Student: The target is the phage gp6-like head-tail connector protein from the Rhizobium/Agrobacterium group.

Target sequence: MLVPKRIVAPAASILTLSEIKEHLRIEEDDDAENDLLQALIAVAETYLDGYSGVLGRCMITQTWRYSLYGWPSCRLDLPFPDVSSVIVRYRDDDDVEQILPESQYQVLEGACGSFVRWFDSFSGPSLYDRGDAVQVDMVCGYGDTAAEVPANIIHAAKLMIGAWYENRENIVISNLISQLPISVSAQALLATVRRVGV

Starting nanobody, numbered sequentially along its chain: QVQLVESGGALVQPGGSLRLSCAASGFRFSLSFFRWYRQAPGKEREWVAGMLIALDLTSYEDSVKGRFTISRDDARNTVYLQMNSLKPEDTAVYYCNVRRSPEYWGQGTQVTVSS

Predicted complex (target, then binder):
């Protein structure tokens, strides 16, 4: 299995400049540090969200793709819980892209995330000889807007941005995630929503 | 607010045709995978067809393949189901579906095929 890739980004950010300025007690019309604040919001999103994020979940609705070399012989475990939609695409013998009928599988929830169960009648179509012959697209997230993201995630993001903002003189943008401290308070908030096994 | 509104259900004779519509709003139409489901009285809801808008790819349940066709109108954010050669066993309430987080359904439109 190849590492999943995000193919549709969230339509919105988890925080606005106005919301983060309010948290940091920066005046709404003080635009001196807007670029920094936008960068810090993006860093918080990168740290929390998606396959590489510490939550092991998606925040705002987004789509990820698994690429497979062939049909799995057993169920297919997905890297996220609460996957709302699974679209199975494949390349047939003529290297033509096809969508597998959804009557051939079901999406179920396991202890460590969602998984795809193939019905007993399933017989995988013939595949073109390529490393990504089967592509599984997964729609995941709490919803289309920041309002649907659990409040403890939003507050943890604000705490992280606050700590980074207070230490902004020491921030190297290209390495922010690996070098930034995460407070015990933020870690405690995130622990309540993390996917089991991450 | 995600909304899906089905229309076009009617009473038709066997061998007739209908076109169902699913008008969508409140989400990115071009990035969506639309599904048609149907539910006959006393039966489980079953998948009929799906369309991935971005790639213009469709799939169909075996019993409707060749008779039903999904299409779209991007300007109206609408997906259609053209149903030809209708049979009594196609009688059902037809639902439009998208699966975002959460899953969204229309209210359904009744199709009745009888002589």
């Amino acid at each position: 299995m190849l590492v999943p890739k995000r193919i549709v980004a969230p339509a919105a950010s988890i925080l606005t400049l106005s919301e983060i300025k309010e948290h940091l007690r920066i005046e709404e019309d003080d635009d001196a540090e807007n670029d920094l604040l936008q960068a810090l919001i993006a860093v918080a999103e990168t740290y929390l969200d998606g396959y590489s994020g510490v939550l092991g979940r998606c925040m705002i609705t987004q789509t990820w793709r698994y690429s497979l070399y062939g049909w799995p012989s057993c169920r297919l475990d997905l890297p996220f819980p609460d996957v709302s939609s699974v679209i199975v695409r494949y390349r047939d013998d003529d290297d033509v892209e096809q969508i597998l009928p959804e009557s051939q599988y079901q999406v179920l929830e396991g202890a460590c995330g969602s998984f795809v169960r193939w019905f007993d009648s399933f017989s995988g179509p013939s595949l073109y000889d390529r490393g990504d012959a089967v592509q599984v697209d997964m729609v995941c997230g709490y919803g289309d807007t920041a309002a649907e993201v659990p409040a403890n995630i939003i507050h943890a993001a604000k705490l992280m941005i606050g700590a980074w903002y207070e230490n902004r003189e020491n921030i190297v943008i290209s390495n922010l995630i690996s070098q930034l401290p995460i407070s015990v308070s933020a870690q405690a908030l995130l622990a309540t929503v993390r996917r089991v096994g991450v | 607010q995600v909304q899906l509104v089905e229309s076009g259900g009617a009473l038709v004779q066997p061998g007739g045709s209908l076109r169902l519509s699913c008008a969508a709003s409140g989400f990115r139409f071009s990035l969506s995978f639309f599904r048609w489901y149907r539910q006959a009285p006393g039966k489980e809801r079953e998948w009929v067809a799906g369309m991935l808008i971005a790639l213009d790819l469709t799939s169909y349940e075996d019993s409707v393949k060749g008779r039903f066709t999904i299409s779209r109108d991007d300007a109206r954010n609408t997906v259609y189901l053209q149903m030809n050669s209708l049979k009594p066993e196609d009688t059902a309430v037809y639902y439009c579906n998208v699966r975002r987080s959460p899953e969204y359904w229309g209210q359904g439109t009744q199709v009745t095929v009888s002589s």

Tutor: Every structure and binding outcome here comes from prediction, and nothing is measured.

Student: The first variant is R28K + F33I + S59P + R100E. In the binder's CDR1, R28 touches target A9 and A11, and F33 rests on target I87, I99 and E102. CDR2's S59 meets target I99, and CDR3's R100 forms a salt bridge with target D144. Would it outcompete the starting design, our reference?

Tutor: No, it is predicted to lose badly, with no reliable docking. Glutamate may repel target D144, but the mutations' effects can't be separated.

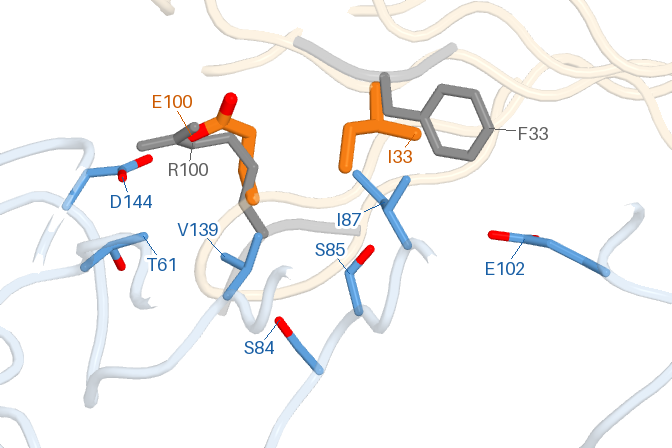
F33I and R100E on the reference pose near target I87, E102 and D144, with old side chains gray, new ones orange and target residues blue. Here and below, any dashes link polar atoms that lie close in one sampled model; the text goes by what most predictions agree on, which may be fewer bonds.

Student: Binder R35, in CDR1, hydrogen-bonds to target S85 and forms a salt bridge with target E102, while binder R100 pairs with target D144. Is R35E + R100N an upgrade?

Tutor: No, it's a large predicted downgrade, without a convincing pose. Both positions lose their positive charge opposite acidic partners, which probably explains it.

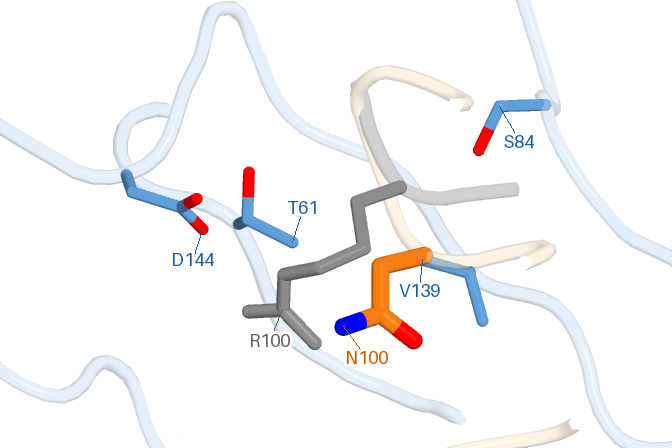
R100N on the reference pose, near target V139 and D144.

Student: F33V + R100K changes the binder's ring against target I87, I99 and E102, and its partner for target D144. Does it improve predicted binding?

Tutor: Yes, and it becomes the reference. Binder V33 sits on target S85, and K100 keeps the salt bridge. The pose shifts: binder R28 trades its hydrogen bond to target A9 for one to D144, and L31 reaches target T61, while L52 and L55 leave target I99 and R89, respectively. The smaller valine may permit this reseating, though either mutation could be responsible.

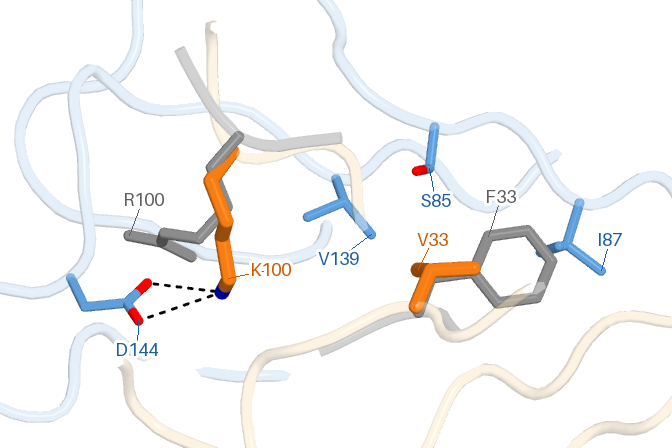
F33V and R100K near target S85, I87 and D144, with the old binder laid onto the new pose.

Student: Binder V33 now rests on target S85. What is the expected outcome of V33Y?

Tutor: Likely impaired relative to the reference. Tyrosine adds contact with target I87 and a hydrogen bond to target E102, but binder R99 loses its salt bridge to that glutamate. The ring may gain its contacts at the expense of a more valuable one.

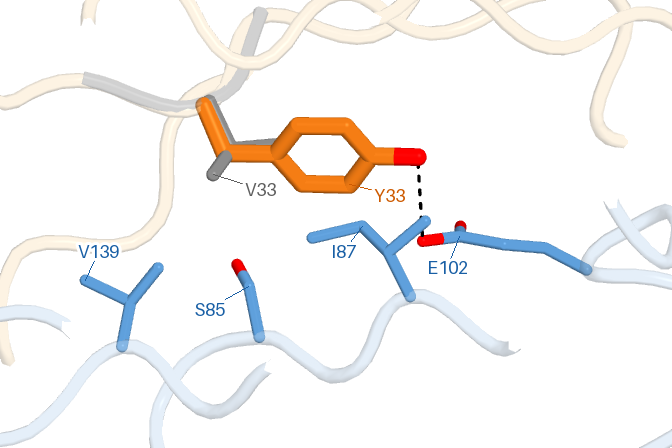
V33Y beside target S85, I87 and E102.

Student: Consider R28I + L31P + L52D + R99Y. Binder R28 and L31 touch target D144, L31 also meets target T61, CDR2's L52 lies on target I87, and CDR3's R99 contacts target S84 and E102. Does this help or harm?

Tutor: It harms predicted binding greatly. Binder I28 keeps the backbone hydrogen bond, but P31 and D52 only graze their partners, and Y99 retains target S84 without the salt bridge. Weaker packing and the lost charge pair may both contribute.

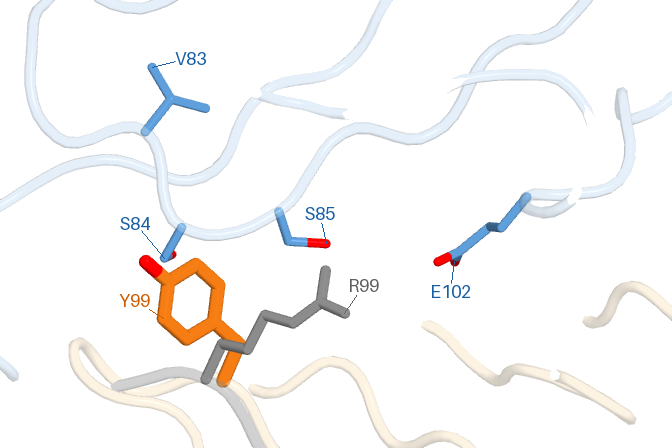
R99Y near target S84, S85 and E102.

Student: Binder V33 touches target S85, CDR2's L57 lies on target R89 and I99, S59 also meets target I99, and R99 pairs with target E102. With V33A + L57I + S59P + R99I, would the complex be more or less stable?

Tutor: Much less stable in the prediction, which finds no dependable pose. Isoleucine cannot form the salt bridge, and proline may distort the backbone, but neither is tested alone.

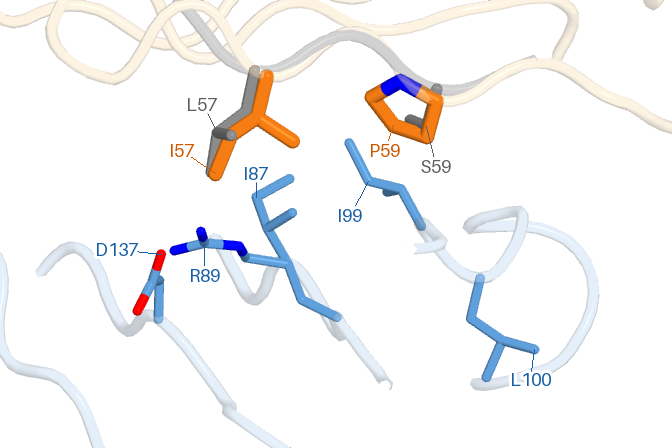
L57I and S59P on the reference pose, near target I87, R89 and I99.

Student: Binder R28 lies against target D144 and hydrogen-bonds to it through the backbone. Would R28D outcompete the reference?

Tutor: Plausibly not; the predictions look evenly matched, so R28 stays. Aspartate keeps both interactions, and a backbone bond needs no particular side chain, which may explain the tolerance.

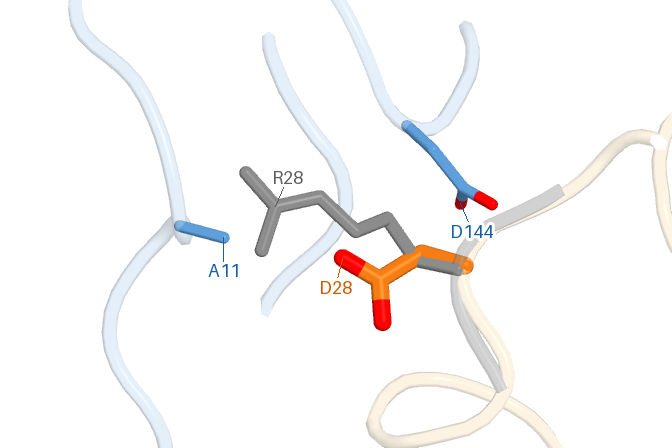
R28D near target A11 and D144.

Student: Binder L31 touches target T61 and D144, V33 target S85, and L52 target I87, while CDR2's T58 just brushes target I99. Is L31Y + V33E + L52N + T58K an upgrade?

Tutor: No, it's a steep predicted downgrade, and the docking is uncertain. Glutamate near target E102 and a polar group against target I87 are both possible causes.

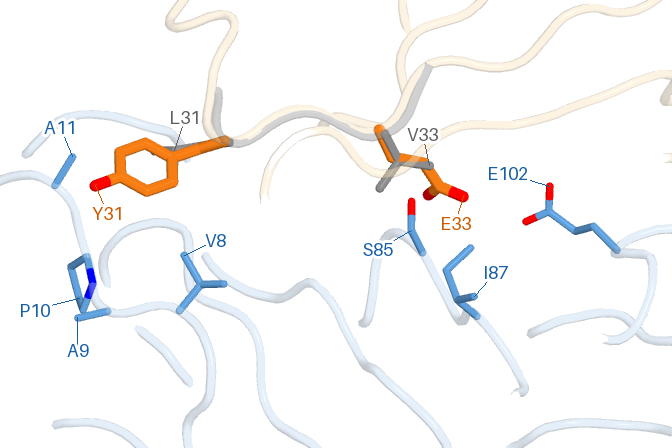
L31Y and V33E on the reference pose, near target A11, S85 and E102.

Student: Does L31R alone, replacing the binder's contact with target T61 and D144, improve binding?

Tutor: Yes, by prediction, and it becomes the reference. Binder R31 instead lies along target V8 and A11 and hydrogen-bonds to the backbone of A9. Its long side chain seems to suit this stretch, offering both a packing surface and a polar tip.

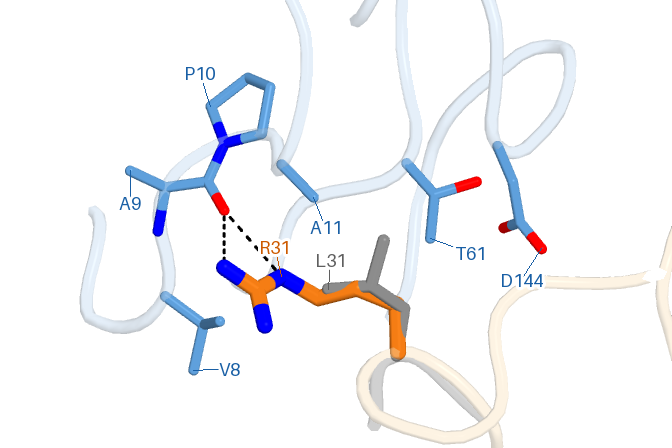
L31R among target V8, A9, A11, T61 and D144.

Student: Binder V33 touches target S85, and R35 holds target S85 and E102. Binder T58 skims target I99, and R99 now only skims target S84, S85 and E102. What is expected from V33T + R35Y + T58Q + R99E?

Tutor: Likely severe impairment, with no trustworthy pose. Both arginines near target E102 disappear and an acid arrives, so a charge mismatch is a reasonable suspect.

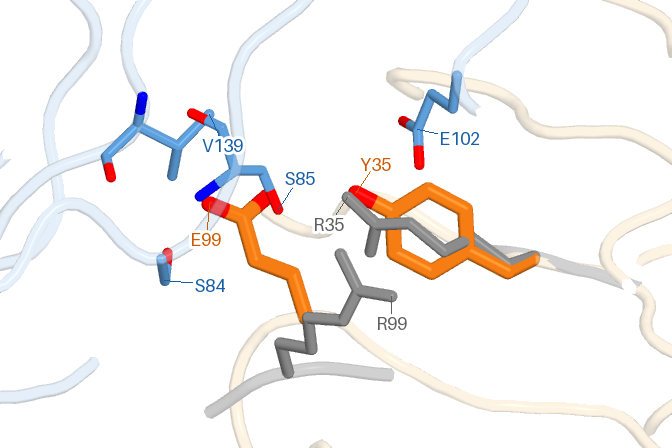
R35Y and R99E on the reference pose, near target S84, S85 and E102.

Student: R35D alone changes the binder's link to target S85 and E102. Tell me plainly whether it helps or harms.

Tutor: It harms predicted binding severely, leaving no credible pose. This isolates position 35: aspartate is probably too short to reach the serine and has the same charge as the glutamate.

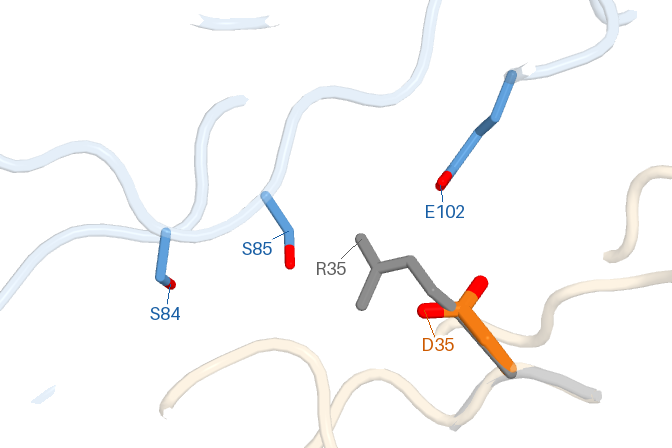
R35D on the reference pose, near target S85 and E102.

Student: Binder L57 rests on target R89 and I99. Would L57M make the complex more or less stable?

Tutor: Far less stable, as modelled, and no pose is convincing. The contacts don't explain why such a mild hydrophobic swap costs so much.

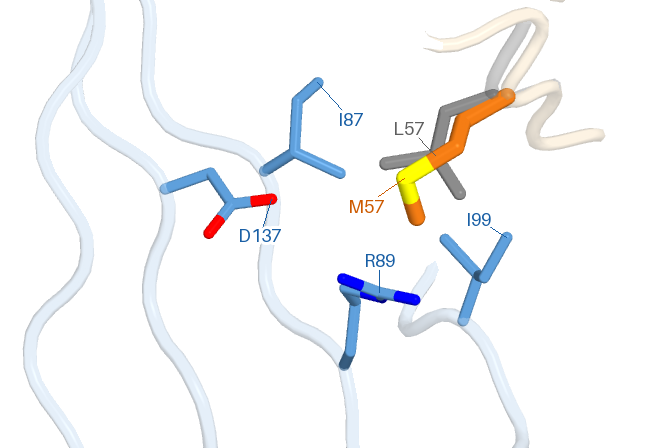
L57M on the reference pose, near target R89 and I99.

Student: With R31 in place, binder R28 touches target A11 and D144, keeping its backbone bond to the latter. Would R28D outcompete this reference?

Tutor: Yes, it is predicted to, and it becomes the reference. Binder D28 keeps the D144 interactions and adds none, so contacts don't explain the gain. The same mutation is neutral alongside L31, so perhaps the acid balances the charge of nearby R31.

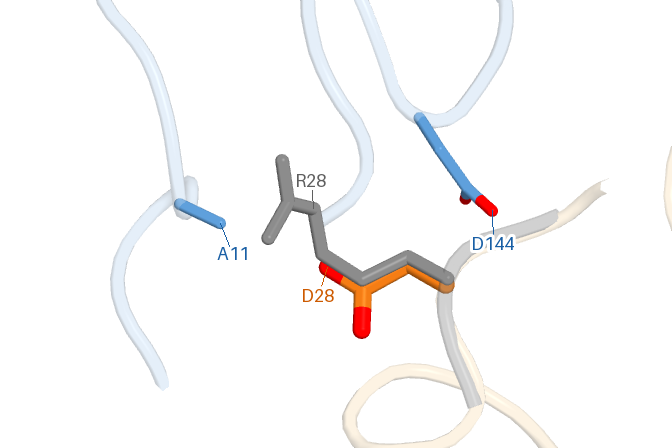
R28D beside target A11 and D144.

Student: Binder S30 in CDR1 and S101 in CDR3 have no lasting target contacts, L57 lies on target R89 and I99, and T58 grazes target I99. Is S30R + L57Y + T58K + S101R an upgrade?

Tutor: Yes, it's a predicted upgrade, and all four carry forward. Binder Y57 keeps the packing and adds a hydrogen bond to target R65. Binder R101 forms a salt bridge with target D82 and a hydrogen bond to the backbone of target G141. R30 and K58 contribute little direct contact, so the new polar bonds are the likelier explanation, though no mutation is isolated.

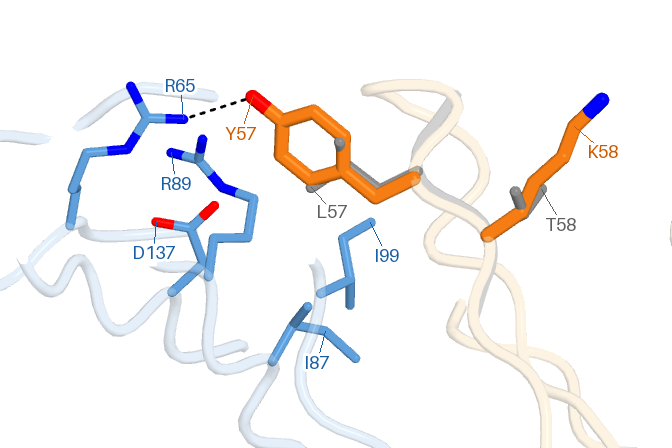
L57Y and T58K near target R65, R89 and I99.

Student: Binder R35 holds target S85 and E102, and L52 covers target I87. Does R35N + L52I improve binding?

Tutor: No, it makes predicted binding much worse. The nanobody docks differently, with I52 against target N152 and I153, and N35 hardly reaching target N152. Losing the arginine probably releases the original site, consistent with R35D.

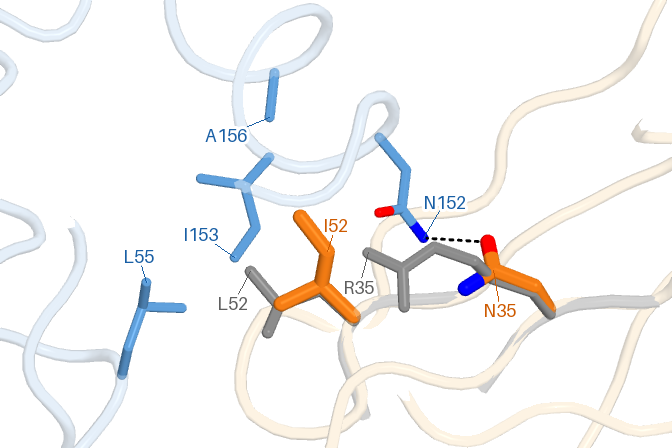
L52I and R35N near target N152 and I153, with the old binder laid onto the new pose.

Student: Binder R31 contacts target V8 through A11, V33 sits on target S85, CDR1's F34 has no steady target contact, and Y57 meets target R65, R89 and I99. What is expected from R31Y + V33F + F34M + Y57L?

Tutor: Likely impaired relative to the reference. Binder Y31 preserves the old contacts and adds target T61, F33 adds target I87, and framework W47 gains a hydrogen bond to target E102. However, L57 loses target R65 and I99, keeping R89 and adding I87, while binder L52 comes off I87. The ring at 33 may displace L52, but the cause isn't isolated.

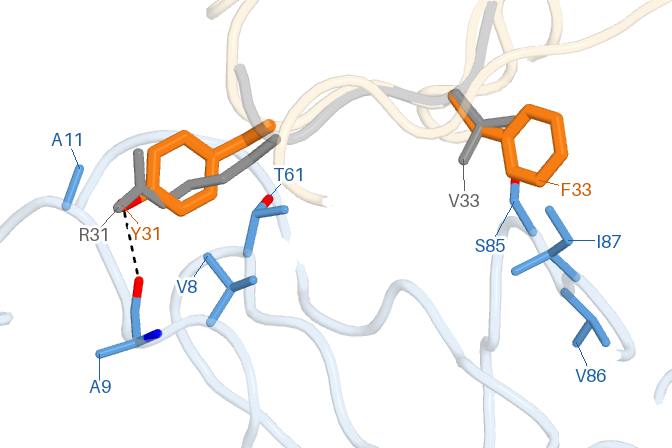
R31Y and V33F near target V8, A9, S85 and I87.

Student: In the current reference, binder R99 lies on target S84 and pairs with target E102. Does R99K help or harm?

Tutor: Neither, really, in the prediction, so R99 stays. Lysine only brushes target S84 and S85, the salt bridge goes, and binder R101 loses its bond to target G141. That bridge appears dispensable here, so its loss may not fully explain V33Y either.

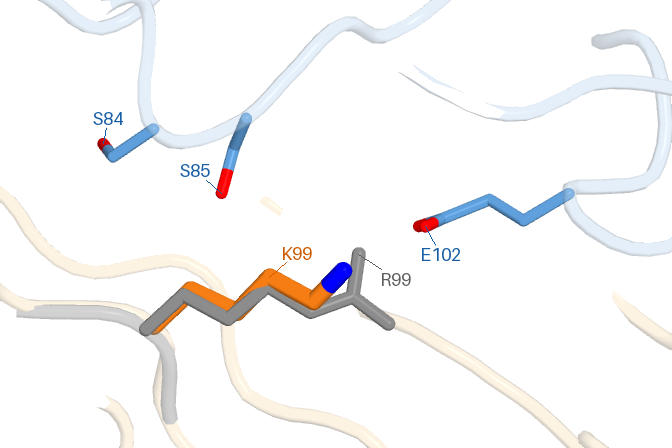
R99K near target S84, S85 and E102.

Student: Binder F27, in CDR1, makes only glancing contact with target D144. With F27K, would the complex be more or less stable?

Tutor: Much less stable, by prediction. Binder K27 gains a salt bridge with target E148, but R99 loses contact with target S84. Phenylalanine may support the shape of CDR1, a role that target contacts alone would miss.

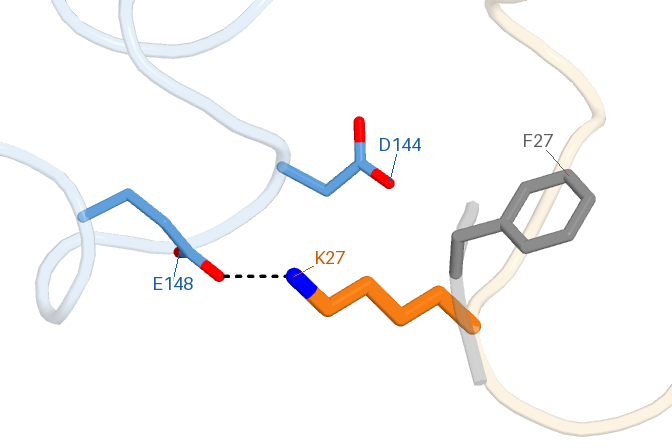
F27K near target D144 and E148.

Student: Which design is best overall?

Tutor: The one carrying R28D + S30R + L31R + F33V + L57Y + T58K + R100K + S101R. It is predicted to bind far better than the start, with a confidently modelled interface.

Final sequence: QVQLVESGGALVQPGGSLRLSCAASGFDFRRSVFRWYRQAPGKEREWVAGMLIALDYKSYEDSVKGRFTISRDDARNTVYLQMNSLKPEDTAVYYCNVRKRPEYWGQGTQVTVSS

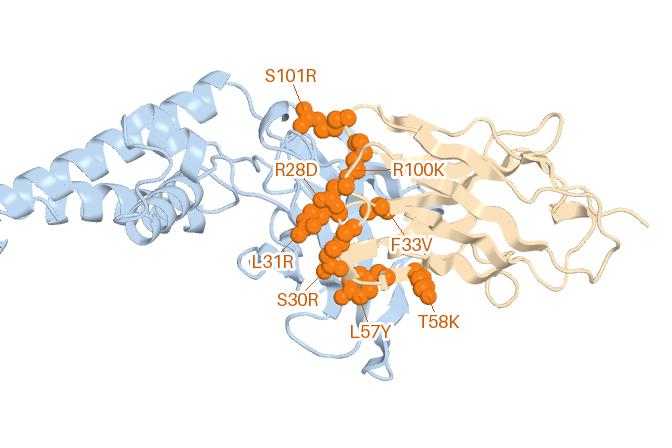
The final complex, with the target pale blue, the binder pale orange and the side chains changed from the start as orange spheres.

Student: What does this target want from a binder?

Tutor: The predictions favor positive side chains facing its acidic residues. Binder R35 against target E102 and S85 is the clearest case, since every variant replacing it fares much worse. Binder K100 pairs with target D144 and R101 with target D82, while position 99 accepts arginine or lysine.

They also favor arginine at binder 31 along target V8 to A11, with aspartate at 28 once that arginine is present. Compact V33 suits target S85, hydrophobic L52 covers target I87, and Y57 combines packing on target R89 and I99 with a bond to R65.

The predictions argue against an acid at binder 35, a large ring at 33, methionine at 57 and lysine at 27. Proline at 59 and acids at 99 or 100 are also suspect, though they appear only in combinations. An added hydrogen bond or salt bridge is no guarantee of better predicted binding when neighboring contacts are lost.